# Shaping a minibinder for serine acetyltransferase

The target is a bacterial serine acetyltransferase, or possibly one domain of it: MVCTWYLFRIKRMDAFNNASMGTHLGYGAQFAEPPHLPHGIKGIILSHEAVIGKNCTILHQVTIGGGNGGAPVIGDNVEIGAGAMLVGGIHIGNNVRIGANCVVAEDIPDNCTVVMPHPRILSRSQATSD

The starting binder has 66 residues: DELEEIMEMLEDLVKNGDTSPKKIEYVVSRFERYAKYVLEKDPDDSEMYMYMIWFNSKIYNFLKNQ

This is the structural model for those sequences.
Amino acid sequence: MVCTWYLFRIKRMDAFNNASMGTHLGYGAQFAEPPHLPHGIKGIILSHEAVIGKNCTILHQVTIGGGNGGAPVIGDNVEIGAGAMLVGGIHIGNNVRIGANCVVAEDIPDNCTVVMPHPRILSRSQATSD
Amino acid sequence: DELEEIMEMLEDLVKNGDTSPKKIEYVVSRFERYAKYVLEKDPDDSEMYMYMIWFNSKIYNFLKNQ
């Protein structure tokens, strides 16, 4: 028998912290073990449908968000860099490192490192025309 | 220690499928008080946040599946 009041109690416990930190934690998410959170929950957004394996590290401002295919299913020994976004019903393999600010919307095989493209570095120029 | 006792109580409720409102309220309230106590002393306690996600996920999924 599910009691909506008890679920409300759990969410109320987090309400002030979540609001002040830009955080939204979907506690329906399933964790194989407690995740490592070196910077706490600051800015973390987590889908209720996410599945996270063992020995995972989630840095600040990570989004693990659902979509039309469900939410990410993440394997074991995964490190998710600050600001990364994992979106949709994707599968992240074991022993994967996801670089900071990476946007991942596709499956990632085991033993991979995901990185952003190098930034474009454009020289600033002074207008000399009249 | 306090956190270990709380987690054991939660695990027992989940293992036995025990949806007693009084027992659930007791366990949740104890966890809320413990977390508040720890975070008032150190608002950046990473380990406390680790257990907050763990505890809340376990009880949320337990109650949702009842």

The site on the target combines a helical stretch, from about Trp5 to Met21, with loops that carry Tyr27, Phe31, Pro34 and Lys42. All structures and binding outcomes here are computed predictions, not measurements.

Each design makes substitutions in the template, meaning the best binder so far. Substituted residues always belong to the binder.

## Helix 3 and its surroundings

What does Ile53 to Phe do in helix 3? The starting binder has no reliable placement on the target, so its contacts are unknown.

Result: The design is predicted to bind more weakly. It too lacks a dependable pose, leaving no contacts to explain the drop.

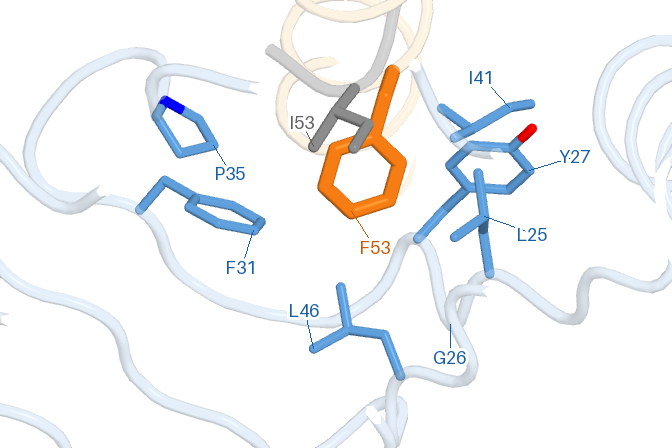
Ile53 to Phe, with the old side chain gray, the new one orange, and target residues including Leu25, Phe31 and Pro35 blue. Only one of the repeated predictions is pictured each time, with dashes for its possible hydrogen bonds; the text counts only contacts that most of the models share.

What about Asp44 to Glu in a loop, with Met50 to Trp in helix 3?

Result: Computed binding goes down. The longer acid and bulky ring leave the binder's position unresolved.

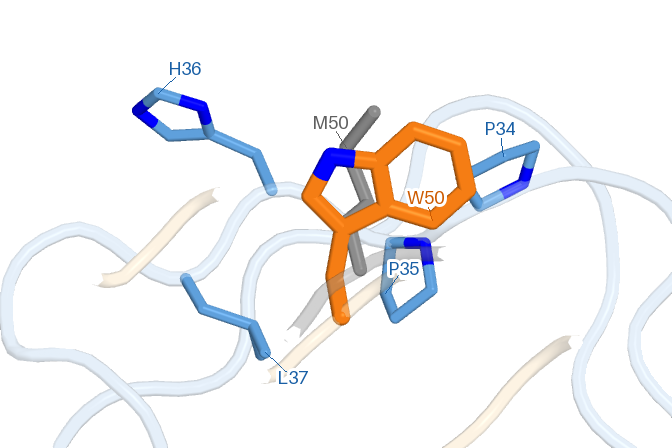
Met50 to Trp beside target Pro34, Pro35 and Leu37.

How do Ser46 to Trp and Asn61 to Ser in helix 3 fare alongside Gln66 to Val at the chain's end?

Result: This design scores below the template, again without a trustworthy pose.

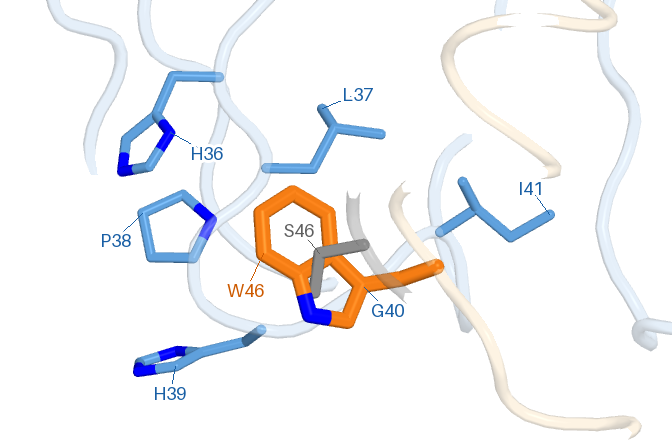
Ser46 to Trp near target Pro38, His39 and Gly40.

What follows from Asn56 to Glu and Leu63 to Gly, both in helix 3?

Result: The pair is predicted to destabilize the complex. Glycine tends to loosen helices, but the placement is too uncertain to establish a cause.

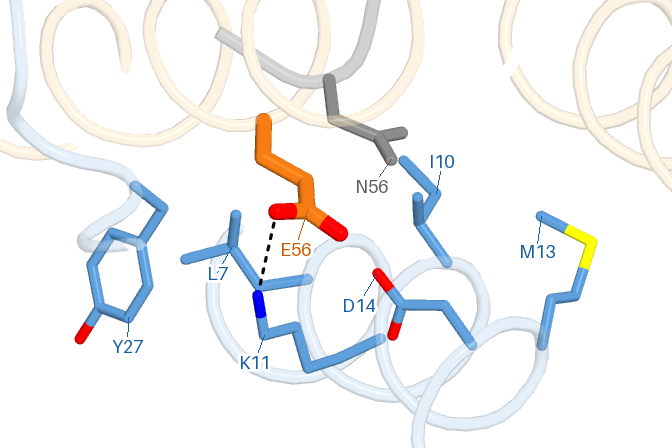
Asn56 to Glu with target Ile10, Met13 and Asp14.

What if the same helix takes Tyr49 to Glu and Trp54 to Tyr?

Result: Computed binding is about unchanged and the pose remains unsettled, so the template stays.

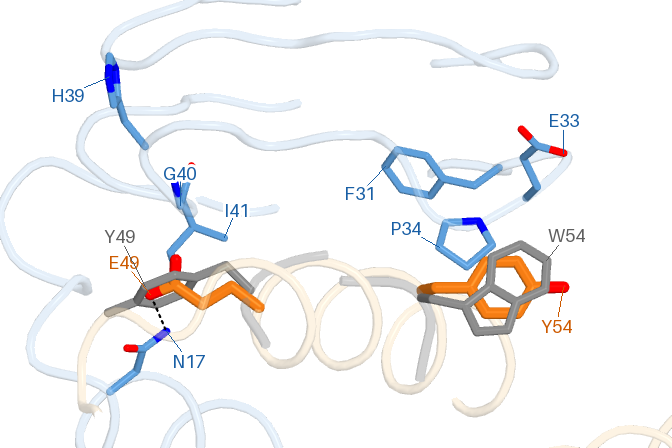
Tyr49 to Glu and Trp54 to Tyr among target Asn17, Phe31, Pro34 and Ile41.

How does the binder respond to Thr19 to Ile in a loop, Lys22 to Arg in helix 2 and Met50 to His in helix 3?

Result: It is predicted to bind more weakly, with no reliable contacts to say why.

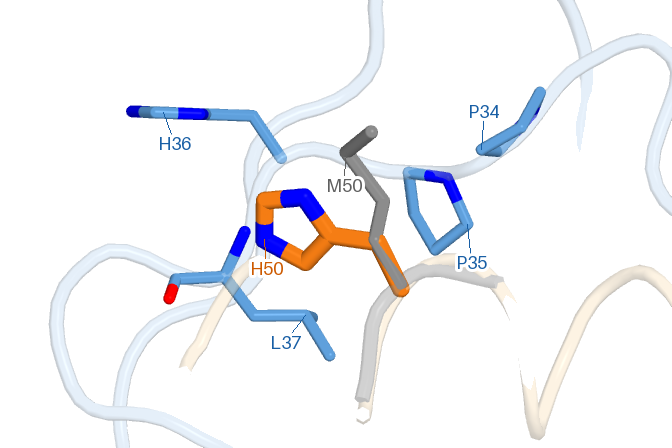
Met50 to His beside target Pro34, Pro35 and Leu37.

What happens with Val28 to Phe in helix 2 and Trp54 to Phe in helix 3?

Result: Computed binding goes up sharply, a well-defined pose appears, and this becomes the template. Phe28 rests against target Tyr6, Arg9 and Ile10, while Phe54 meets target Phe31, Glu33 and Pro34. The rings plausibly anchor the binder to both the helical and loop halves of the site, though neither can be credited alone.

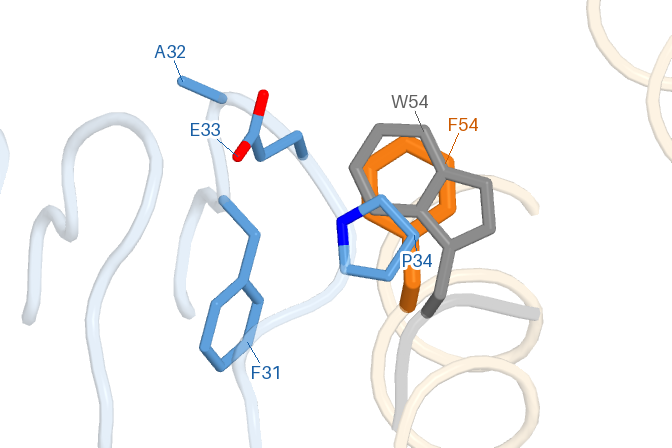
Trp54 to Phe with target Phe31, Glu33 and Pro34.

## The hydrophobic patch around target Phe31

Binder Ile53 now touches target Leu25, Phe31, Pro35 and Leu37. What does Ile53 to Met do?

Result: The design is predicted to bind far more tightly and is carried forward. Met53 keeps target Leu25, Phe31 and Pro35 and trades Leu37 for Ile41. Its flexible, unbranched chain probably fits this greasy patch better. Elsewhere, binder Leu39 and Tyr49 reach target Phe16 and the binder's own Phe31 meets target Met13, while some contacts with target Asn17 and Pro38 disappear.

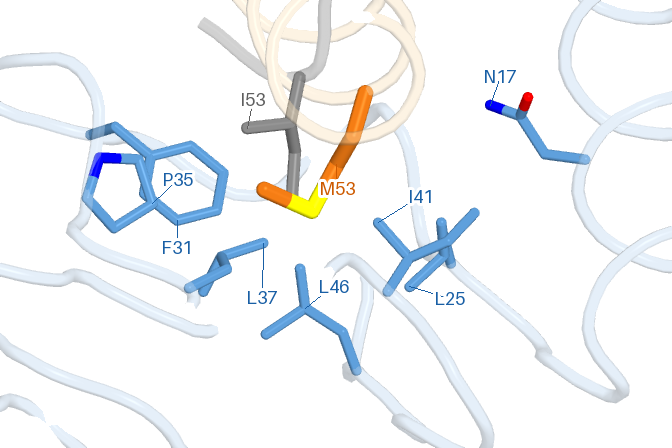
Ile53 to Met among target Leu25, Phe31, Pro35 and Ile41.

A turn away from Met53, binder Asn56 touches target Ile10 and Met13 and hydrogen-bonds to the Ile10 backbone. What comes of Met53 to Phe with Asn56 to Tyr?

Result: The design scores far below the template and loses its defined pose. Two rigid rings may crowd the middle of the interface.

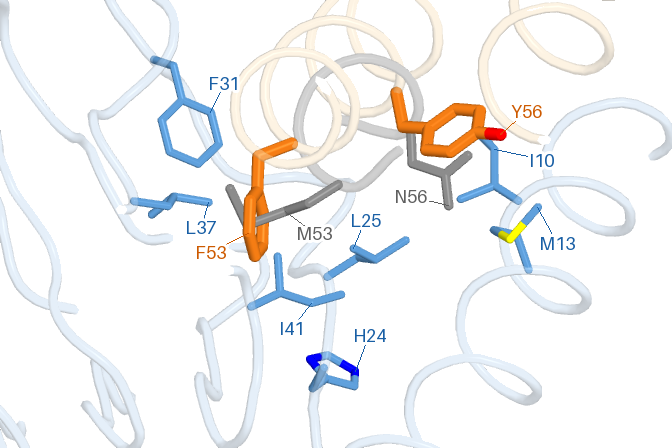
Met53 to Phe and Asn56 to Tyr with target Ile10, Met13, Leu25 and Phe31.

## The target's N-terminal helix and proline loop

Binder Ser29 hydrogen-bonds to target Arg9, Met50 covers target Pro34, Pro35 and Leu37, and Tyr60 lies among target Val2, Leu7, Ile10, Tyr27 and Gly28. What about Ser29 to Asn, Met50 to Leu and Tyr60 to Arg?

Result: Computed binding falls steeply, and the binder can no longer be placed with confidence. A charge in Tyr60's largely nonpolar niche is a reasonable suspect, but the other substitutions may contribute.

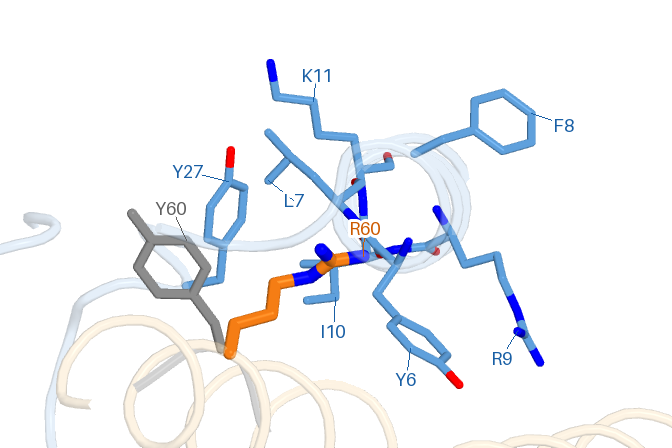
Tyr60 to Arg, overlaid on the template's pose, with target Leu7, Ile10 and Tyr27.

Binder Glu25 hydrogen-bonds to target Tyr6 and forms a salt bridge with target Arg9. Binder Asp44 pairs with target Lys42, and Tyr51 touches target Pro34. How do Glu25 to Val, Asp44 to Gln and Tyr51 to Met fare?

Result: They are predicted to destabilize the complex. Val25 finds target Trp5 and Met51 keeps target Pro34, but Gln44 only grazes the surface. Losing both salt bridges, along with hydrogen bonds from binder Glu25, Ser29 and Lys58, likely outweighs the new packing.

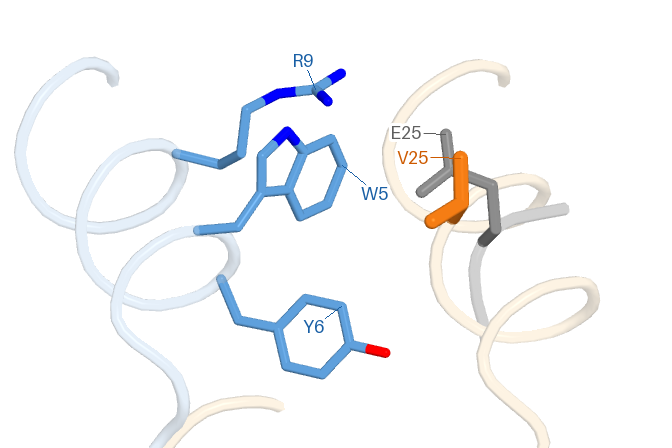
Glu25 to Val beside target Trp5, Tyr6 and Arg9.

Binder Phe54 spans target Phe31, Glu33 and Pro34, while Leu63 meets target Val2 and Tyr6. What do Phe54 to Val and Leu63 to Met do?

Result: The design is predicted to bind much more weakly. Met63 keeps the same partners, but Val54 reaches only target Pro34, suggesting that the ring's breadth matters. Binder Asp44 also loses its salt bridge, and Lys58 its hydrogen bond.

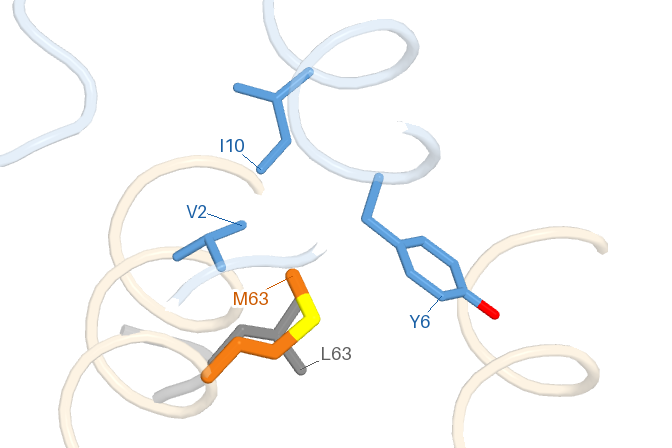
Leu63 to Met with target Val2, Tyr6 and Ile10.

## The edge near target Asn17 and Lys42

Binder Ser46, early in helix 3, only brushes target His39, Gly40 and Lys42. What is the effect of Ser46 to Asp?

Result: Computed binding drops a long way. Asp46 contacts target His39 and Gly40 and pairs with Lys42, but binder Asp44 loses that same lysine, so the salt bridge merely moves. Binder Tyr49 and Met52 also lose contact with target Ser20 and Phe16, respectively, which may explain part of the cost.

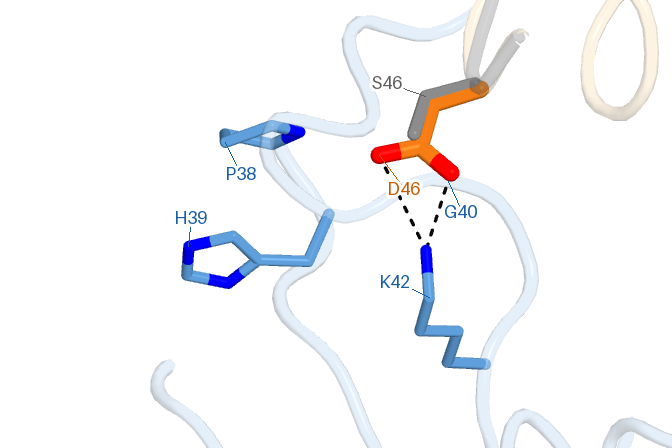
Ser46 to Asp near target His39, Gly40 and Lys42.

Binder Tyr49 lies against target Phe16, Ser20, Met21 and Ile41, and Ser57 against target Phe31. What if Ser46 to Asp comes with Tyr49 to His and Ser57 to Thr?

Result: The design scores above the template and replaces it. His49 gives up target Ser20 but adds hydrogen bonds to target Asn17. Thr57, with its extra methyl group, touches target Tyr27 and Ala29 as well as Phe31. Asp46 again takes over the salt bridge. Since it is unfavorable alone, the gain probably comes from His49, Thr57 or the combination.

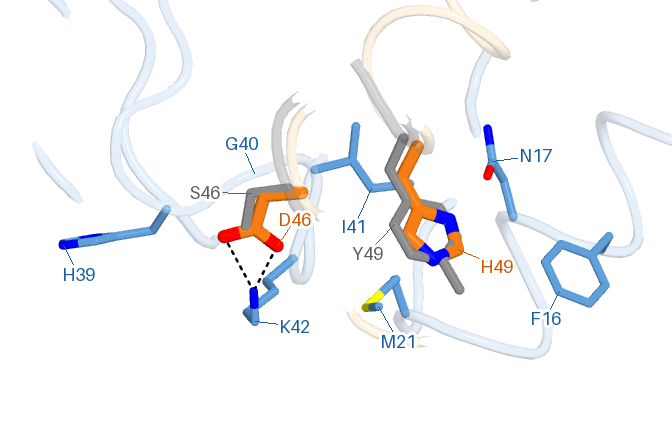
Tyr49 to His and Ser46 to Asp with target Phe16, Asn17, Ile41 and Lys42.

## Across the face of helices 2 and 3

Binder Phe28 covers target Tyr6, Arg9, Ile10 and Met13, Lys58 hydrogen-bonds to the backbone of target Phe31, and Tyr60 bridges the target's N-terminal region and Tyr27 loop. What follows from Phe28 to Tyr, Lys58 to Leu and Tyr60 to Val?

Result: The set is predicted to destabilize the complex greatly. Tyr28 gains a hydrogen bond to the backbone of target Arg9 but leaves target Tyr6. Leu58 has no lasting contact, and Val60 retains only target Ile10 and Tyr27. Any of these losses could contribute.

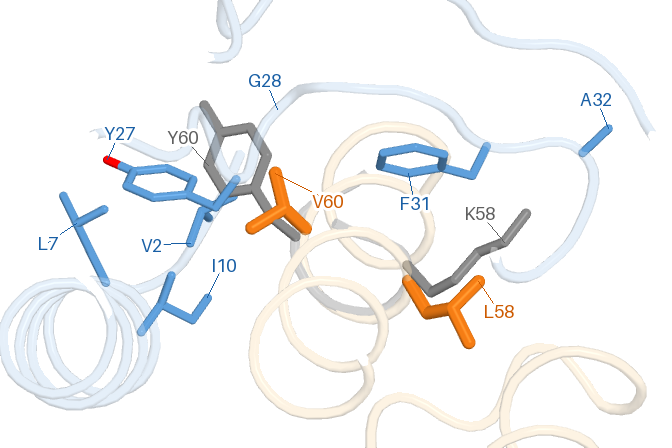
Tyr60 to Val and Lys58 to Leu with target Leu7, Ile10, Tyr27 and Phe31.

Binder Met53 touches target Leu25, Phe31 and Pro35, Ile59 meets target Ile10, and Leu63 sits on target Val2 and Tyr6. How about Met53 to Val, Ile59 to Trp and Leu63 to Met?

Result: Computed binding goes down markedly. Val53 falls short of target Pro35, Trp59 finds no new partner, and Met63 adds target Cys3. Binder Asp46, Tyr60 and Asn61 also shed interactions, so the redistributed bulk may shift helix 3.

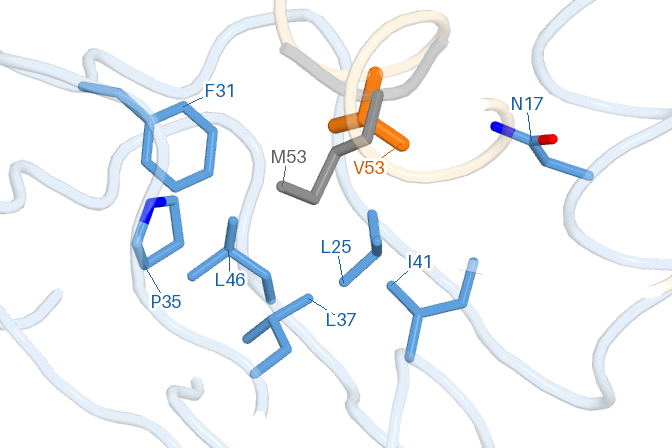
Met53 to Val among target Leu25, Phe31 and Pro35.

Binder Glu4, in helix 1, makes no persistent target contact, whereas His49 bonds to target Asn17 and Phe54 lies on target Phe31, Glu33 and Pro34. What do Glu4 to Lys, His49 to Met and Phe54 to Tyr do?

Result: The design scores far below the template. Met49 keeps the packing and the backbone hydrogen bond but loses the other bond to target Asn17, while Tyr54 has the same partners as before. These modest differences do not account for so large a drop.

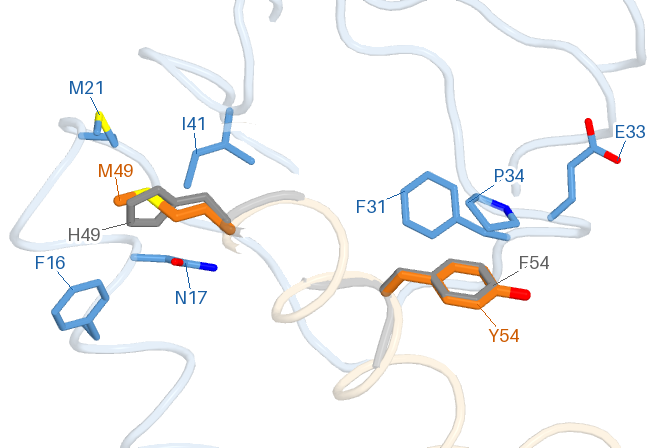
His49 to Met and Phe54 to Tyr with target Phe16, Asn17, Phe31 and Pro34.

Binder Phe28 leans on the target's N-terminal helix, and Met52 on target Met13, Phe16 and Asn17. What happens with Phe28 to Val and Met52 to Arg?

Result: The binder is predicted to bind far more weakly. Val28 no longer holds the target, and nearby binder Ser29, Phe31 and Glu32 lose interactions. Arg52 forms a salt bridge with target Asp14 but leaves target Met13 and Phe16. The new charge pair apparently cannot repay the lost packing.

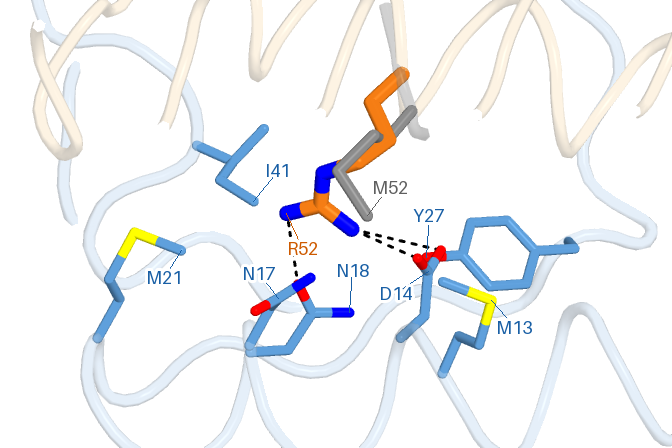
Met52 to Arg near target Met13, Asp14 and Asn17.

## The whole interface

The best design carries Val28 to Phe, Ser46 to Asp, Tyr49 to His, Ile53 to Met, Trp54 to Phe and Ser57 to Thr. It has a confidently modeled interface and is predicted to bind far more tightly than the start.

Its sequence is: DELEEIMEMLEDLVKNGDTSPKKIEYVFSRFERYAKYVLEKDPDDDEMHMYMMFFNTKIYNFLKNQ

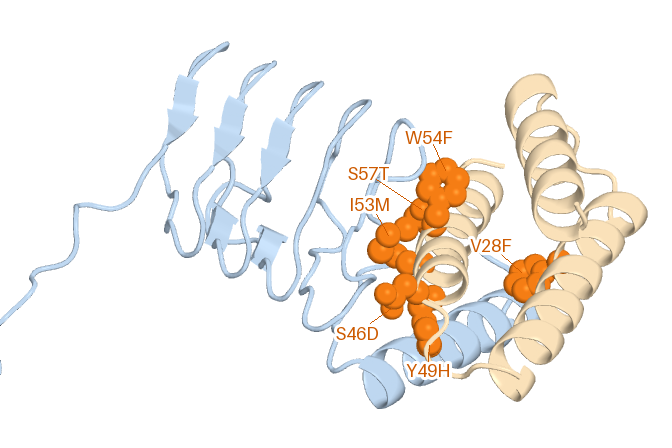
The final complex, with the target pale blue, the binder pale orange and side chains that differ from the start as orange spheres.

The predictions favor a hydrophobic binder face that spans both halves of the site. Phe28 covers the target's N-terminal helix, Phe54 covers the loop around target Phe31, and Tyr60 links helix and loop. Between them, flexible Met52 and Met53 supply nonpolar packing. Only Met53 shows its benefit as a lone substitution, so the other preferences are inferred from combinations.

Around this core, the models favor polar side chains with matching partners: Glu25 and Glu32 at target Arg9, His49 at target Asn17, and Asn56, Lys58 and Asn61 along the target's backbone. A compact Thr57 fits against the loop, and an aspartate pairs with target Lys42.

The predictions argue against shrinking the rings at binder positions 28, 54 and 60, putting Phe or Val at 53, or placing arginine at 52 or 60. They also counsel caution with a new salt bridge that displaces an existing one or comes at the expense of packing.